Mutating a minibinder against a pseudomurein-binding repeat protein

The target was a pseudomurein-binding repeat containing protein from Methanobacteriales.

Target sequence: MYIVIAHMEEAGDRVTGFMKSEGRLPNYVNCLCYDTLEVDHNIVDQNVTMPQFLYMATALLGSNGSVEIRDVNPASSPLDHMVSGQILESEYRSMAQNIKNFIESNGKAPNYANSSLGKIPFDMLIYIYARIYSFMGSYHMPPEHINIGFLQEDDSIEQV

Starting binder: SEKTPEEWLQEMAELHQKLLDMLEKAKAGEKVDPSEAVSTYRRAVRALTKGHGGEHTDEFKATLKEIHKALVEILEAAGSEPNSLYASMSSNQ

Predicted structure:
Amino acid sequence: MYIVIAHMEEAGDRVTGFMKSEGRLPNYVNCLCYDTLEVDHNIVDQNVTMPQFLYMATALLGSNGSVEIRDVNPASSPLDHMVSGQILESEYRSMAQNIKNFIESNGKAPNYANSSLGKIPFDMLIYIYARIYSFMGSYHMPPEHINIGFLQEDDSIEQV
Amino acid sequence: SEKTPEEWLQEMAELHQKLLDMLEKAKAGEKVDPSEAVSTYRRAVRALTKGHGGEHTDEFKATLKEIHKALVEILEAAGSEPNSLYASMSSNQ
């Protein structure tokens, strides 16, 4: 099962919308996937977990257009410490590479990612990357930055 | 401004027609930009999802299959490989 940017944008939009309306992570997001990368592929839908969503989102940013969906165990002890500030495109791409590599090496989601703002906890990473893909679905270009924090989550519309 | 589901489905129908027009050009031997076809598909998927309230209903899936078929046929006519279908959209820098 493979995800591509068009379908990751659709998933990111739905995760963003859920988190804005419910104030929490969803347990799953139903993603549109390809069963193969051949010309005769089918579109199928698949429920993916937030650890899987994070892997797909971070891996797809640096990929050649598709990412194979894999099993990803939950983070062992996710941080609940909040950070705030702005993450530029160069940094969220570097973070994505680090997150992807961590998941591939450990088979599980990270508790946090290191950033110029400190340690960004897993739940905030989901919201960051969901918003990146939601922005790309709306504007067909990567955001120049992402604002983070509770107030900045309420102000995420400013990025658009 | 927030579109209604009906307005979203109207936008989806316009984007679907745009893909069908591109396909007709490609079949006629005219040059069609694969990146424009992929971009149009991305917008159509988003509009279709919002038009169905964010649910992957049977009607959503049937419509999506039609839109996706148009995209694949355009890209095949343009000589695009399956992996390249989406690469130009993920590296927009």

All structures and binding effects here came from computational prediction rather than laboratory testing.

The first design carried R42Y+G54D+A87Q. The binder's Arg42 had formed a salt bridge with target Glu9, Gly54 had made a backbone hydrogen bond to target Arg14, and Ala87 had grazed target Asn64. The predicted binding call was a loss. Tyr42 still touched target Ala6, and the other newcomers packed against Arg14 and Asn64, but the salt bridge and backbone bond were gone, probably a poor trade.

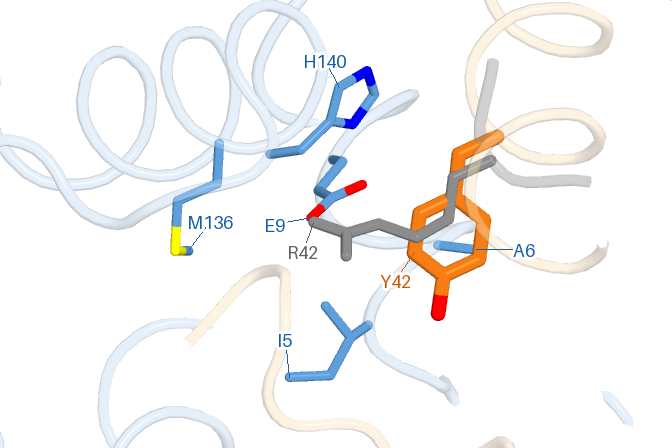
R42Y near target Ala6 and Glu9, with the old side chain gray, the new one orange and target residues blue. Only one of the repeated predictions is pictured each time, with dashes for its possible hydrogen bonds; the text counts only contacts that most of the models share.

Next came H56K+N92I. The binder's His56 had hydrogen-bonded to target Glu10, Arg14 and Asn30, while Asn92 had brushed target His140. With these mutations, modelled binding appeared diminished. Lys56 paired with Glu10 but put a positive charge beside Arg14, and Ile92 settled against target Ile5 and Met136. Contacts lost at binder Tyr41, Arg42 and Val45 may have outweighed those additions.

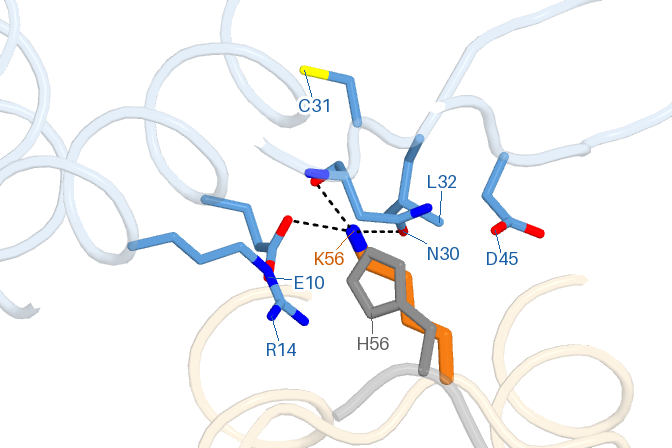
H56K beside target Glu10, Arg14 and Asn30.

R46Y replaced a second-helix arginine that had a salt bridge to target Asp13 and a hydrogen bond to Ser138. It made predicted binding stronger and became the current lead. Tyr46 lay against target Glu9, Asp13, Gly137 and Ser138, hydrogen-bonding to Asp13, Ser138 and the Ser134 backbone. A broad ring with a polar tip seemed to suit this helical surface better than a flexible charge.

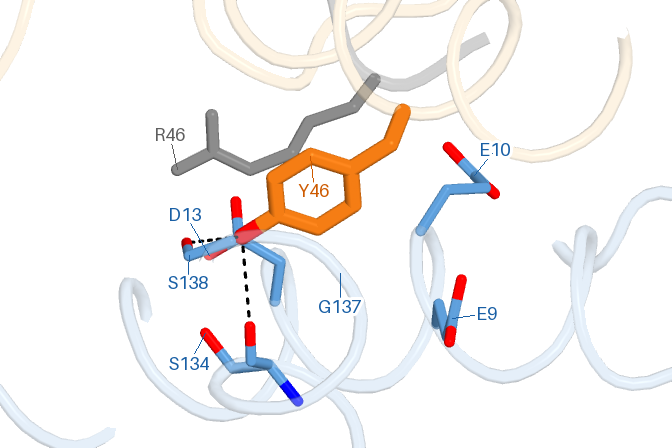
R46Y among target Glu9, Asp13, Ser134 and Ser138.

H56R+S80V+P82E changed three binder loop residues. His56 had sat by target Glu10, Arg14 and Asn30, Ser80 had no lasting contact, and Pro82 had rested on target Val39 and His41. The computed verdict was improved binding, and all three mutations joined the current lead. Arg56 formed a salt bridge with Glu10 and hydrogen bonds to Asn30, while Val80 covered Val39. These plausibly offset the like charges of Arg56 near Arg14 and Glu82 near target Glu38, though no single mutation could be credited.

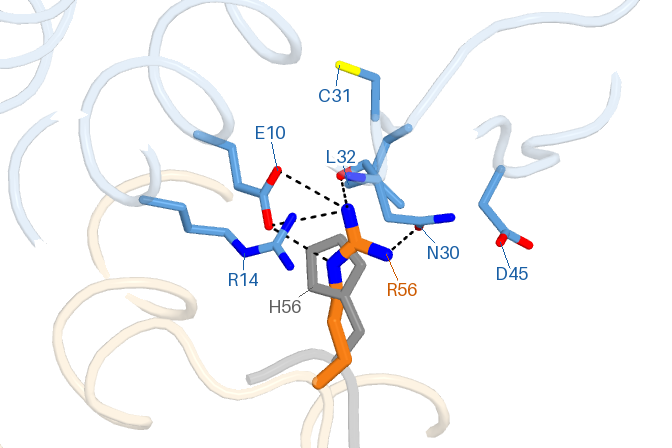
H56R with target Glu10, Arg14, Asn30 and Leu32.

E81K reversed the charge of a binder loop residue that had only skimmed target Val39. The interface was predicted to become neither stronger nor weaker, so the current lead stayed. Lys81 was just as peripheral, which probably explained why its charge mattered little.

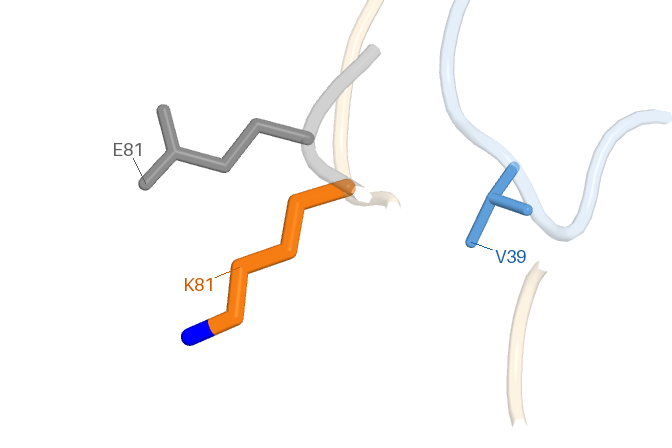
E81K near target Val39.

Y46R+R56K+V80S altered the binder's Tyr46 by target Ser138, Arg56 by target Glu10 and Asn30, and Val80 on target Val39. The predicted call was a large loss. The binder shifted, Arg46 lacked the ring's packing on Glu9 and Asp13, and Ser80 let go of Val39. Lys56 kept its salt bridge and hydrogen bonds, so undoing the tyrosine's earlier gain was a likely part of the cost.

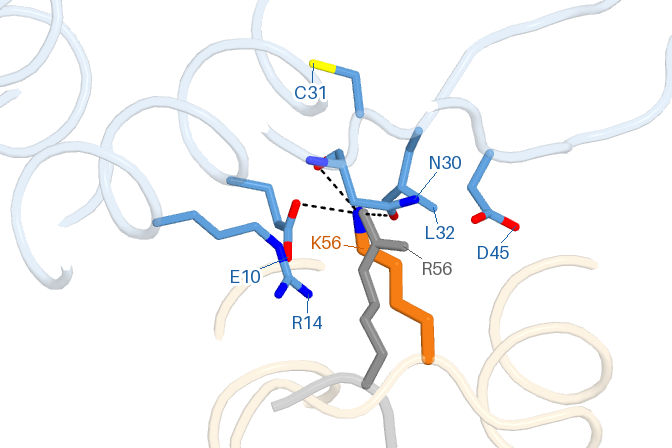
R56K near target Glu10, Asn30 and Asp45.

Y46N+T49I+R56I replaced the same tyrosine and arginine, plus the binder's Thr49, which had leaned on target Glu10. Modelled binding appeared greatly diminished. No reliable bound arrangement emerged, leaving no contacts to read. Asparagine presumably could not match the ring's reach, and isoleucine could supply neither a salt bridge nor side-chain hydrogen bonds.

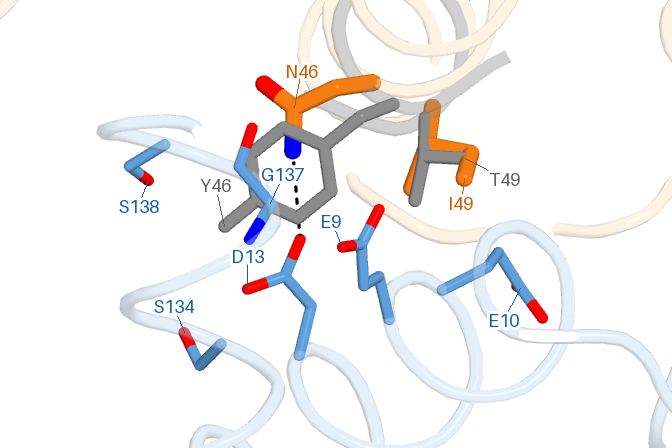
Y46N and T49I with target Glu10, Asp13 and Ser138.

R56Y+Y86I exchanged the binder arginine paired with target Glu10 and a loop tyrosine lying on target Val4, Tyr34, Leu37 and Gly65. The pair made predicted binding much weaker. Tyr56 touched a wide patch, including target Cys31 and Asp45, but had no charge for Glu10, while Ile86 held only Leu37. Either change might have driven the binder's accompanying shift.

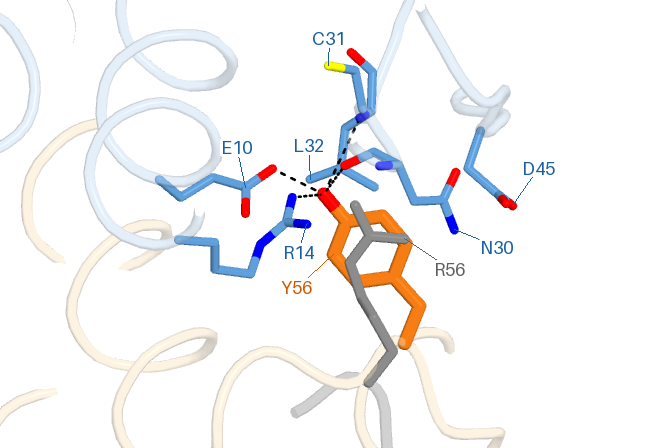
R56Y among target Glu10, Arg14, Cys31 and Asp45.

R42W+R56N+Y86M changed the binder arginines bridging to target Glu9 and Glu10, along with the tyrosine on target Val4 and Tyr34. The computed verdict was sharply worsened binding. The model could not place the binder with confidence, perhaps because neither replacement for arginine could pair with a glutamate's charge.

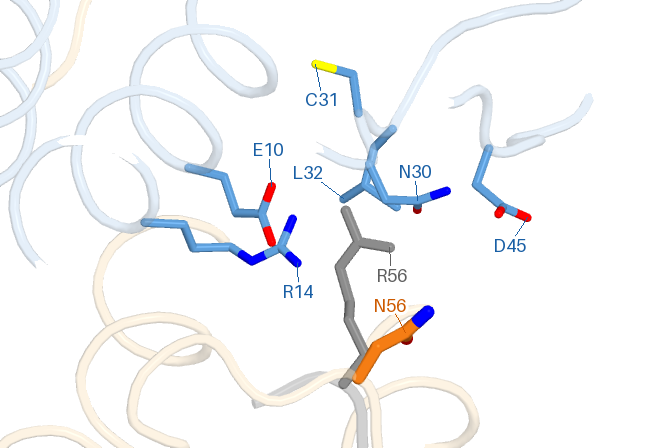
R56N laid onto the earlier design's pose, near target Glu10, Arg14 and Asn30.

E11D+L71F+E76I involved binder residues at the fringe: Glu11 had grazed target His140, Leu71 target Tyr34, and Glu76 target Val39 and Asp40. The predicted interface held about the same strength, and the mutations were not kept. Asp11 made no lasting contact, Phe71 remained marginal, and Ile76 packed on Val39, apparently too little to matter.

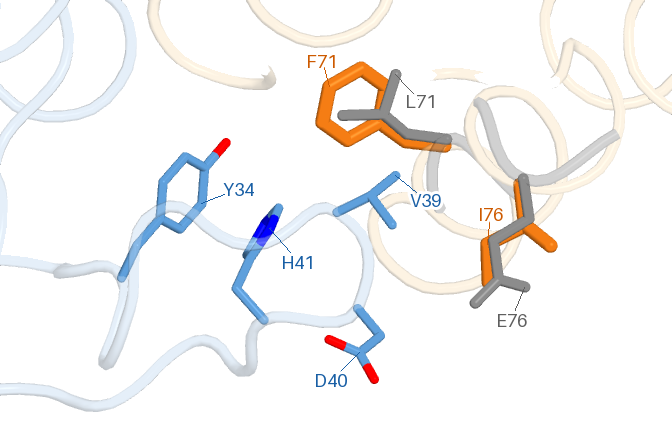
E76I and L71F near target Tyr34, Val39 and Asp40.

V80I+A87I enlarged the binder's Val80, which had sat on target Val39, and Ala87, which had no regular partner. The predicted call was a heavy loss. Neither isoleucine engaged the target, and binder Arg56 stopped packing on target Arg14. The added bulk may have disturbed the loop, but the contacts did not explain so large a drop.

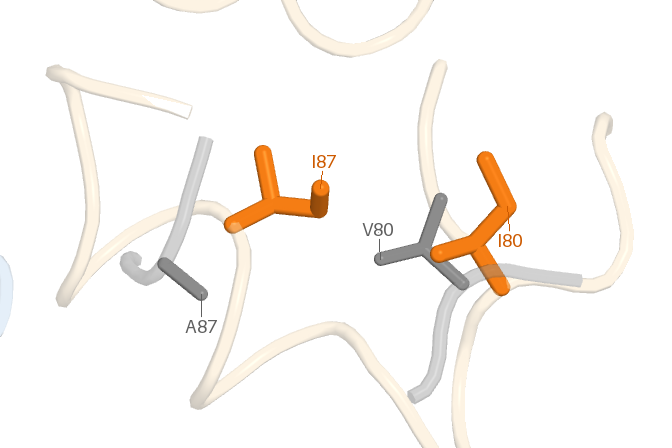
A87I and V80I, with the old binder laid onto the new pose and no target residue close enough to draw.

R42N shortened the binder side chain that had spanned target Ile5, Ala6 and Glu9. With it, modelled binding appeared much diminished. Asn42 reached only Ala6 and lost the Glu9 salt bridge. Together with the earlier designs carrying tyrosine or tryptophan here, this suggested a need for a long, positive side chain.

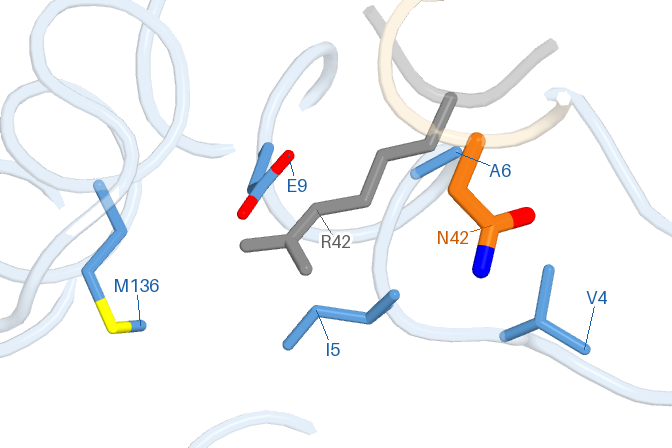
R42N beside target Ile5, Ala6 and Glu9.

S35T+E76K changed the binder's Ser35, which had no regular target contact, and Glu76, at the edge of target Val39 and Asp40. The pair made predicted binding stronger and entered the current lead. Thr35 stayed clear of the target, while Lys76 packed on Val39 and formed a salt bridge with Asp40. Since the design with Ile76 had gained nothing, charge pairing was the likelier cause, though it was never tested alone.

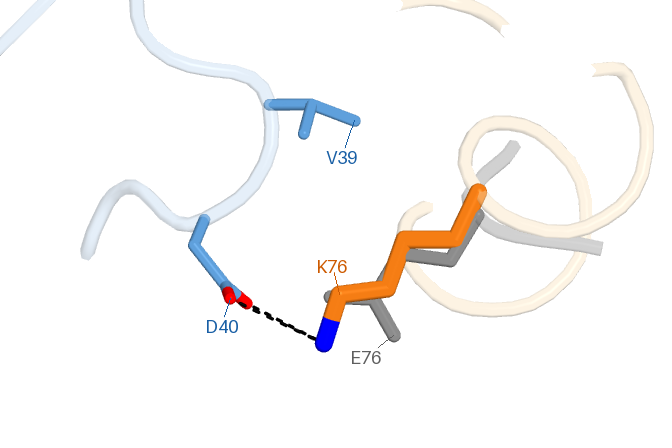
E76K beside target Val39 and Asp40.

L75E put an acid in place of a third-helix leucine resting on target Val39. The computed verdict was far worse binding. Glu75 found no partner, the binder shifted, and its Tyr41 lost hold of target Ala6 and His7. A carboxylate was probably ill suited to a greasy contact in an otherwise acidic target loop.

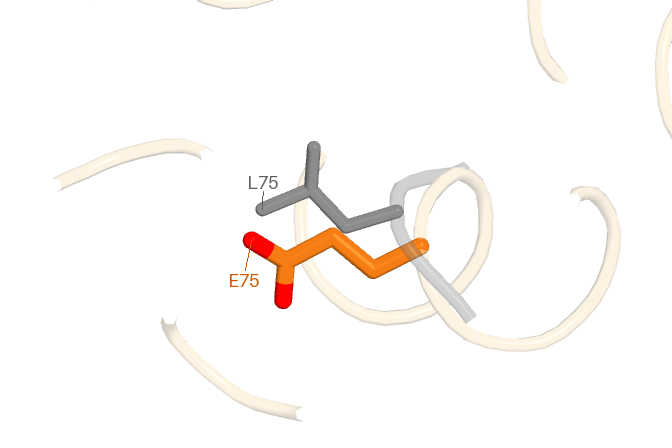
L75E, with the old binder laid onto the new pose and no target residue near enough to show.

S90F replaced a small binder residue that had touched target Ser63. The interface was predicted to become much weaker. Phe90 packed on target Val4, Tyr34 and Gly65, but binder Tyr41 lost its hydrogen bond to target His7, and Tyr46 its bond to the side chain of target Ser134. The ring may have crowded a patch already served by binder Tyr86.

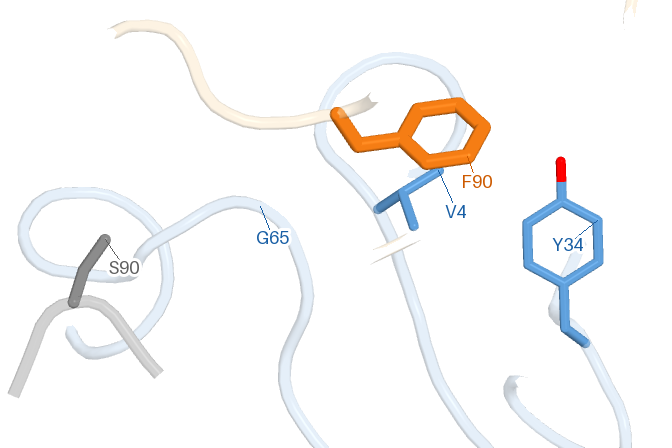
S90F near target Val4, Tyr34 and Gly65, with the old binder laid onto the new pose.

Y41W enlarged the binder tyrosine that had packed on target Ala6 and His7 and hydrogen-bonded to the latter. The predicted call was a large loss. Trp41 kept only Ala6, and binder Tyr46 lost its bonds to target Ser134. Tyrosine's size and hydroxyl both plausibly mattered.

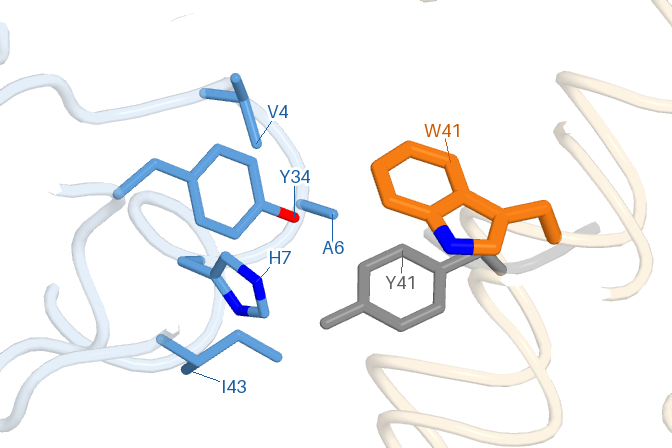
Y41W near target Ala6 and His7.

The best design overall combined S35T+R46Y+H56R+E76K+S80V+P82E. It was predicted to bind far better than the start, with a confidently modelled interface.

Final binder: SEKTPEEWLQEMAELHQKLLDMLEKAKAGEKVDPTEAVSTYRRAVYALTKGHGGERTDEFKATLKEIHKALVEILKAAGVEENSLYASMSSNQ

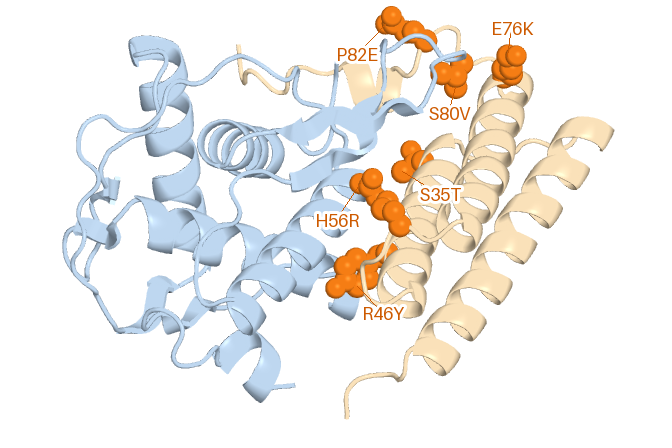
The final complex, with the target pale blue, the binder pale orange and side chains that differ from the start as orange spheres.

For this target, the predictions favor a binder whose second helix presents tyrosine at 41 to target His7, arginine at 42 to Glu9, and tyrosine at 46 to Asp13, Ser134 and Ser138. They also favor arginine at 56 for target Glu10 and Asn30, lysine at 76 for Asp40, and tyrosine at 86 for Val4 and Tyr34, though those positions were changed only alongside others. Leucine at 75 suits target Val39. The binder's Lys50 salt bridge to Asp13 and the packing of Phe60, Leu64 and His68 on the target's strands complete the core, but were never varied.

The predictions argue against removing the charge at 42, adding an acid at 75, or putting bulkier side chains at 41 and 90. Extra packing was often a poor bargain when it came with the loss of established salt bridges or hydrogen bonds.